# Changing an antibody interface on bacterial thioredoxin

A glutamate near the end of bacterial thioredoxin faces an arginine, a tyrosine, a threonine and another glutamate on our starting antibody Fv. The wider site spans helices, loops and a largely hydrophobic strand.

Target sequence: MSKVQHLDEAGLTQALAAHELILLAFWAPWCGPCQAFAPVFAEIADDYDEVLFGKVNVDAEPGLAAQFAVRSIPLVMAIREGVVLYAQPGGVSASALRELLAHVQAVDMQEVRAALAAEKDEPDV

Starting design: VH: EVQLVESGGGLVQPGGSLRLSCAASGFFGYLPYMHWVRQSPGKGLEWVARIRPSEGTTRYADSVKGRFTISADTSKNTAYLQMNSLRAEDTAIYYCSRGDFSTPSTLSYWGQGTLVTVSS VL: DIQMTQSPILLSASVGDRVTITCRASQDIKKYVAWYQQRTNGSPRLLIYSSSKLQSGVPSRFSGSRSGTDFTLTISSLQPEDEADYYCQQYYGSRWTFGAGTKVEIK

Structure prediction before any mutation:
């Protein structure tokens, strides 16, 4: 069975609770570029045991697509410790996906949480 | 690797307007700010403005508030600085800068700068 | 706005010397200070963030420290390529500010 999981809302909630790092691909059956990206996503998933690779069908899960403000597909999203660290449309090469994962795994989450806290402190008057 | 390229600098009369662009390429995070920082000839650095493209929230230095507007187009990975009511003291090299995945609030990447000259 | 008072303005030293640059914040800003290097005709380069964390690719002779509202950049053994302007910057408040800068010259 492929290591790529097909996620609905409940599945994503469970994945966020069980995994520190999640990589998502938002897709639809009518999306040609999504079909071209699917084998790359699946190939890389086999190399990263501690990362959950999930696919979200935007036609089947319009609530998730809306929640994450998905406007264009394919969209690659990385979530670490419940924080979105990467969200860009377009499929990527296998080497680019490995580079993305290296960046996401190297993140200083203390700095990320500080940046999020600072954003909430004061509106610009 | 992240690269930033500024454009749109030039000579403009006092009271005029100019729009700067900062095109980003490479992998950059969802949370980092895009910044404009300026440097007058032979002088130090002055932070001008920032935007978090993921949320659209902005902040400005007092010296430019009400005259300059920072914006972003996430589909093009580009930030802009609209500069209105320009004054001689706005003459500077304008750098764009961006945070890193690891340090979204710092000025981790810098462009080469674009010169803005405000003179009669 | 939070002011960052940087000293000295000018520092002249020999290769191999230990160099120390200071910034004082006008209020408590916790650890949220960064240090930048700008060589002649170059763009600024991030050296230190969070007061003491070394940016990737920056030589280990650079270090940062904090004591209350006083922040220090140290170059443990000055090299010829370290001749540059150095700036501290706070990123704690809603609007960010730089120190006035320190020019480091090699004798």

All structures and binding effects here are computed estimates, plausible but unmeasured. Numbering is sequential along each chain, and antibody residues are marked heavy or light. Each candidate is built on, and compared with, the baseline: the best design so far.

## Heavy G29F and light S50Y

The candidate with G to F at heavy position 29 and S to Y at light position 50 is predicted to be strongly affinity-lowering. In the baseline, heavy G29 grazes target L85, and light S50 hydrogen-bonds to target E111. The candidate has no reliable pose. Either ring might crowd its surroundings.

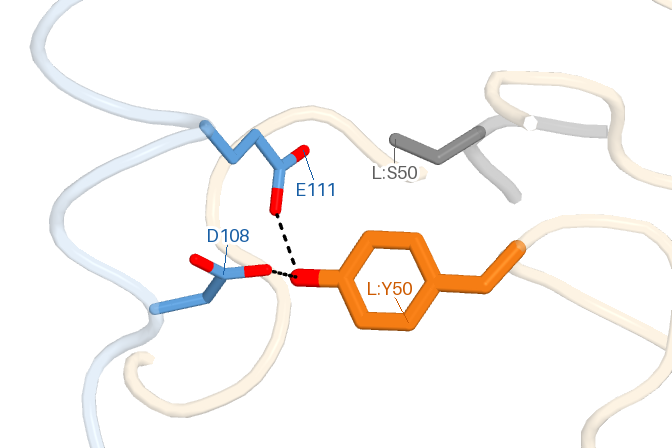
Light S50Y beside target D108 and E111, with the old side chain gray, the new one orange and target residues blue. Here and below, any dashes link polar atoms that lie close in one sampled model; the text goes by what most predictions agree on, which may be fewer bonds.

## Heavy Y30F and R59E

For Y to F at heavy position 30 and R to E at heavy position 59, predicted binding is much lower. Heavy Y30 lies along target strand residues V84 to A87, with a backbone hydrogen bond to L85, while heavy R59 bonds to the backbone of target E122. The new placement is uncertain, but reversing a charge near this acidic stretch could cause repulsion.

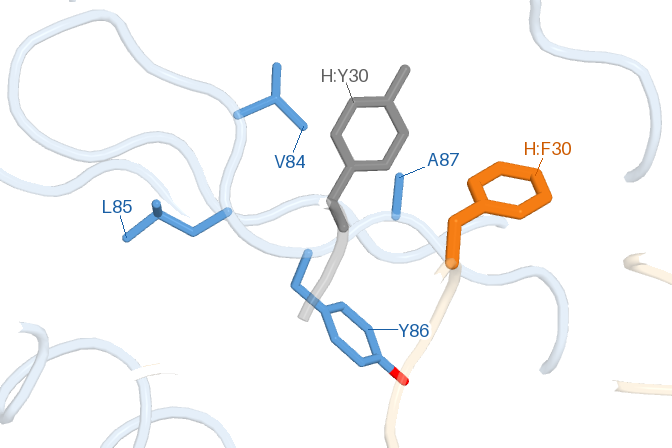
Heavy Y30F, laid onto the baseline pose, with target V84, L85, Y86 and A87.

## Heavy R52F

With R to F at heavy position 52, modelled affinity falls sharply. This CDR-H2 arginine forms a salt bridge with target E119 and a hydrogen bond to the backbone of target A115. Phenylalanine can make neither, which may explain why no dependable pose emerges.

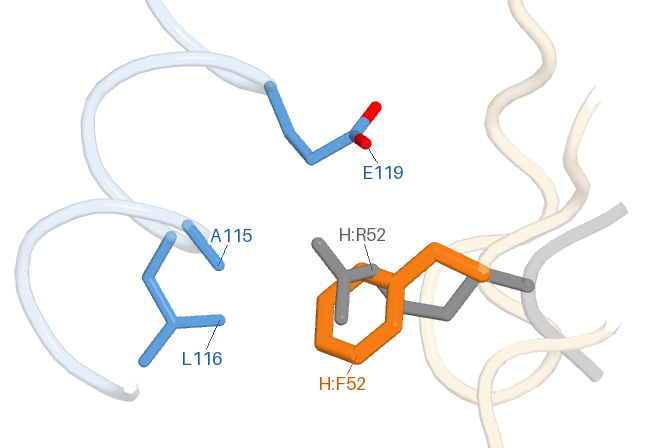
Heavy R52F with target A115, L116 and E119.

## Heavy R52W and light S94L

Changing R to W at heavy position 52 and S to L at light position 94 is expected to be very detrimental to binding. Light S94 only brushes target E122, so losing the arginine's bridge to target E119 is the likelier cause, although the new contacts are unresolved.

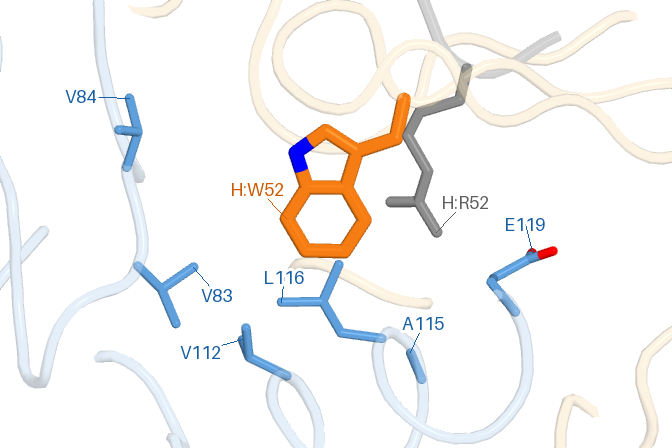
Heavy R52W with target V83, V84, V112, A115, L116 and E119.

## Heavy Y33L and P104N

Y to L at heavy position 33 with P to N at heavy position 104 seems unfavorable to binding in the prediction. Heavy Y33 hydrogen-bonds to target E119, and heavy P104 rests against target E111, V112 and A115. The candidate cannot be placed reliably. Losing either the hydroxyl or proline's rigidity could be responsible.

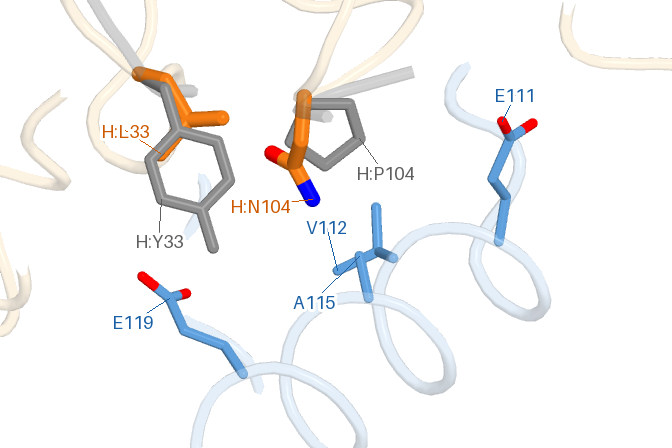
Heavy P104N and Y33L with target E111, V112, A115 and E119.

## Heavy R52Y and light S50T

Due to R to Y at heavy position 52 and S to T at light position 50, the modelled interaction is severely undermined. Threonine retains a hydroxyl like the one that bonds to target E111, but tyrosine cannot form a salt bridge with target E119. Without a trustworthy pose, the lost charge is only a suspect.

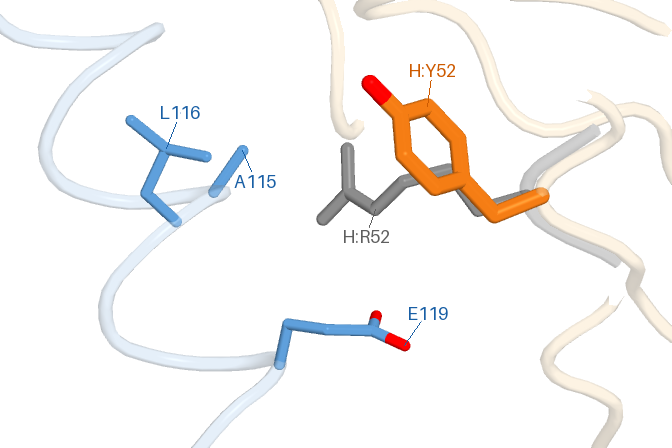
Heavy R52Y, laid onto the baseline pose, with target A115, L116 and E119.

## Heavy S102V and light K53Y

S to V at heavy position 102 plus K to Y at light position 53 is computed to be strongly affinity-lowering. Heavy S102 hydrogen-bonds to the backbone of target A106, and light K53 pairs with target D108. The new geometry is unclear, but neither replacement can reproduce its predecessor's bond. The starting design remains the baseline.

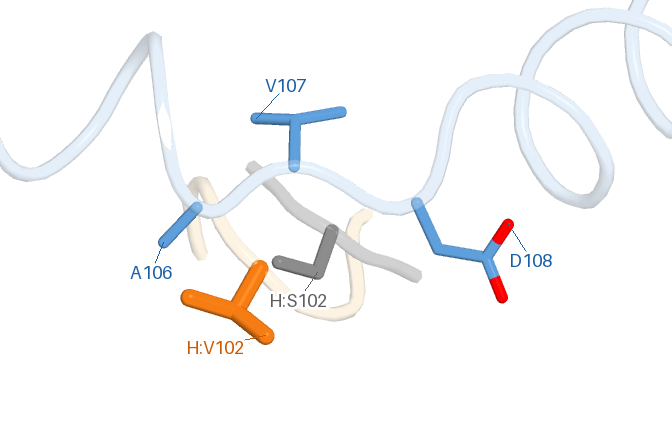
Heavy S102V with target A106, V107 and D108.

## Heavy F28L

For F to L at heavy position 28, predicted binding is much higher. Both side chains merely skim target Y86 and Q88, so local contacts do not explain the gain.

Elsewhere, heavy F27 reaches target H103, heavy S102 bonds to the backbone of target D108, and light K31 forms a salt bridge with target E111. Heavy T57 loses its hydrogen bond to target E119, while heavy F101 and P104 lose packing on target L100 and E111, respectively. Perhaps the smaller residue lets CDR-H1 settle differently. This change joins the baseline.

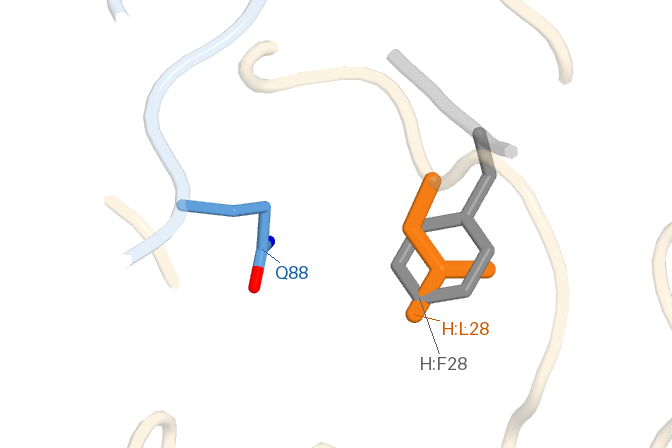
Heavy F28L with target Q88.

## Heavy P32A and light Y32W

With P to A at heavy position 32 and Y to W at light position 32, modelled affinity rises. Neither heavy residue makes steady contact. Light Y32 rests on target A118 in the baseline, whereas tryptophan covers target A114, A115 and A118. A broad ring plausibly suits the shallow surface these alanines form, though the heavy change may also contribute. Both are carried forward.

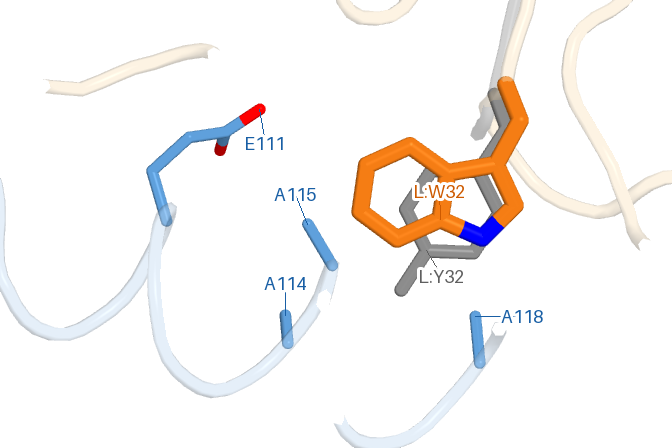
Light Y32W with target E111, A114, A115 and A118.

## Heavy L31W and R52N

Changing L to W at heavy position 31 and R to N at heavy position 52 is expected to be highly detrimental to binding. Heavy L31 touches target L116. Tryptophan adds target V83, V112 and E119, plus a hydrogen bond to the target V84 backbone. However, asparagine trades the salt bridge with target E119 for a hydrogen bond, the pose shifts, and heavy Y30 loses its packing on target Y86. The extra packing apparently cannot offset such losses.

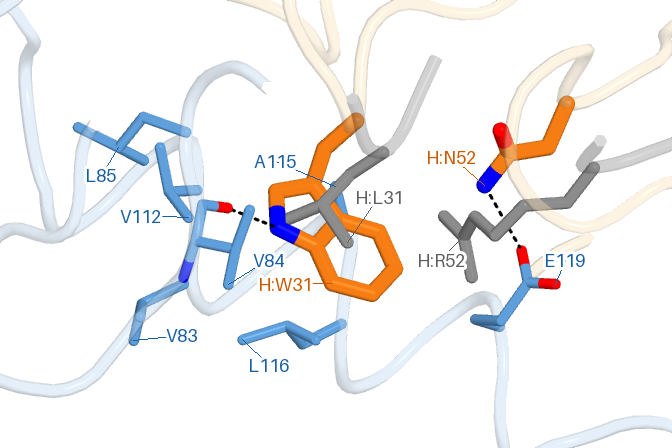
Heavy L31W and R52N with target residues including V83, V84, V112, L116 and E119.

## Heavy F27L and L31P

F to L at heavy position 27 with L to P at heavy position 31 appears very unfavorable to predicted binding. Heavy L27 keeps target Y86, E99 and L100 but loses A96 and H103. Heavy P31 touches target L85 instead of L116. Reduced helix coverage or a constrained loop could account for the drop.

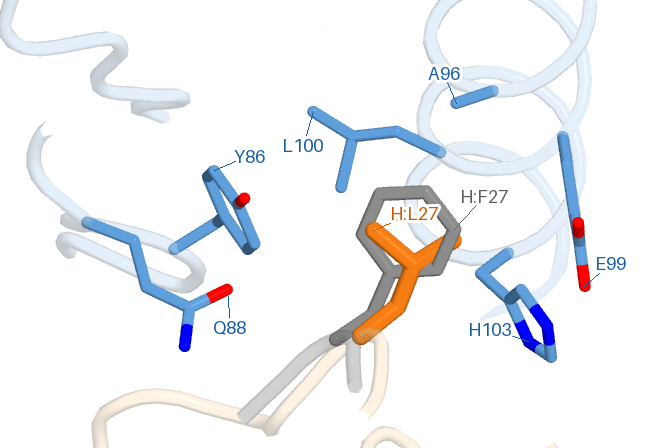
Heavy F27L with target Y86, Q88, A96, E99, L100 and H103.

## Light Y49S

Due to Y to S at light position 49, the computed interaction is undermined. This framework tyrosine makes only glancing contact with target E111, and serine has no steady contact. Light K31 also loses its salt bridge to that glutamate, suggesting that the ring supports neighboring interactions.

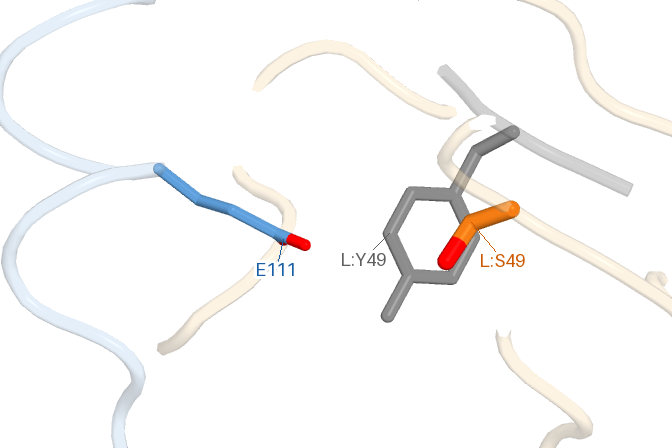
Light Y49S with target E111.

## Heavy R52K and light Y92R

R to K at heavy position 52 plus Y to R at light position 92 is predicted to be affinity-enhancing. Lysine keeps the salt bridge with target E119 and also packs against it. Light R92 just reaches target D121, where tyrosine has no steady contact. Light K53 gains packing on target E111, while heavy R59 loses a bridge to target D124. Positive charge probably suits this acidic region, but neither change is tested alone. Both enter the baseline.

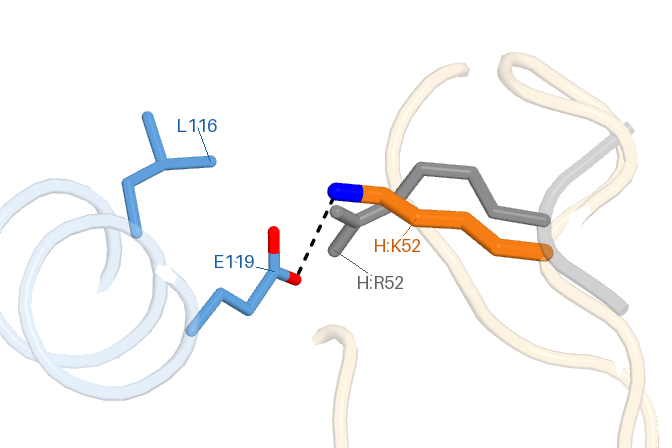
Heavy R52K with target L116 and E119.

## Heavy K52Y

For K to Y at heavy position 52, predicted binding is far lower. The salt bridge and packing with target E119 disappear, leaving tyrosine grazing target L116. Heavy E55 no longer sits near the like-charged target E119, but any relief seems insufficient. Lysine stays.

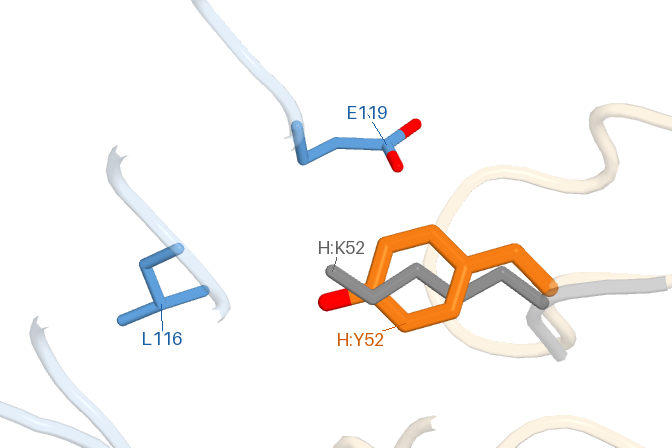
Heavy K52Y with target L116 and E119.

## The resulting design

The best design carries heavy F28L, P32A and R52K with light Y32W and Y92R, and is predicted to bind far better than the start.

Final sequence: VH: EVQLVESGGGLVQPGGSLRLSCAASGFLGYLAYMHWVRQSPGKGLEWVARIKPSEGTTRYADSVKGRFTISADTSKNTAYLQMNSLRAEDTAIYYCSRGDFSTPSTLSYWGQGTLVTVSS VL: DIQMTQSPILLSASVGDRVTITCRASQDIKKWVAWYQQRTNGSPRLLIYSSSKLQSGVPSRFSGSRSGTDFTLTISSLQPEDEADYYCQQYRGSRWTFGAGTKVEIK

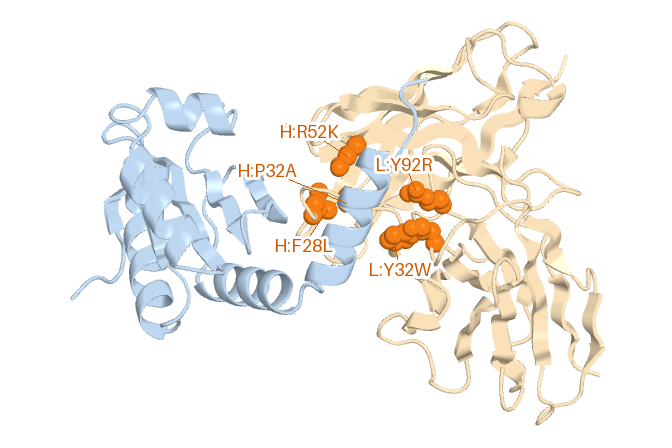
The final complex, with the target pale blue, the binder pale orange and side chains that differ from the start as orange spheres.

## What this target wants

The predictions favor a positive side chain at heavy position 52, facing target E119 alongside the hydroxyl of heavy Y33. They also favor keeping light K31, Y49, S50 and K53 around target D108 and E111, with heavy S102 bonding to the nearby target backbone.

Aromatic residues carry much of the modelled packing: heavy Y30 along the target strand, heavy F27 and F101 around target Y86 and H103, and light W32 over the helical alanines. At heavy position 28, however, leucine is preferred to phenylalanine.

Above all, the predictions argue against an uncharged heavy position 52, since every such candidate fares far worse. Less certainly, because the changes come in pairs, they discourage replacing polar contacts with bulky or hydrophobic side chains, or placing negative charge near the target's acidic tail.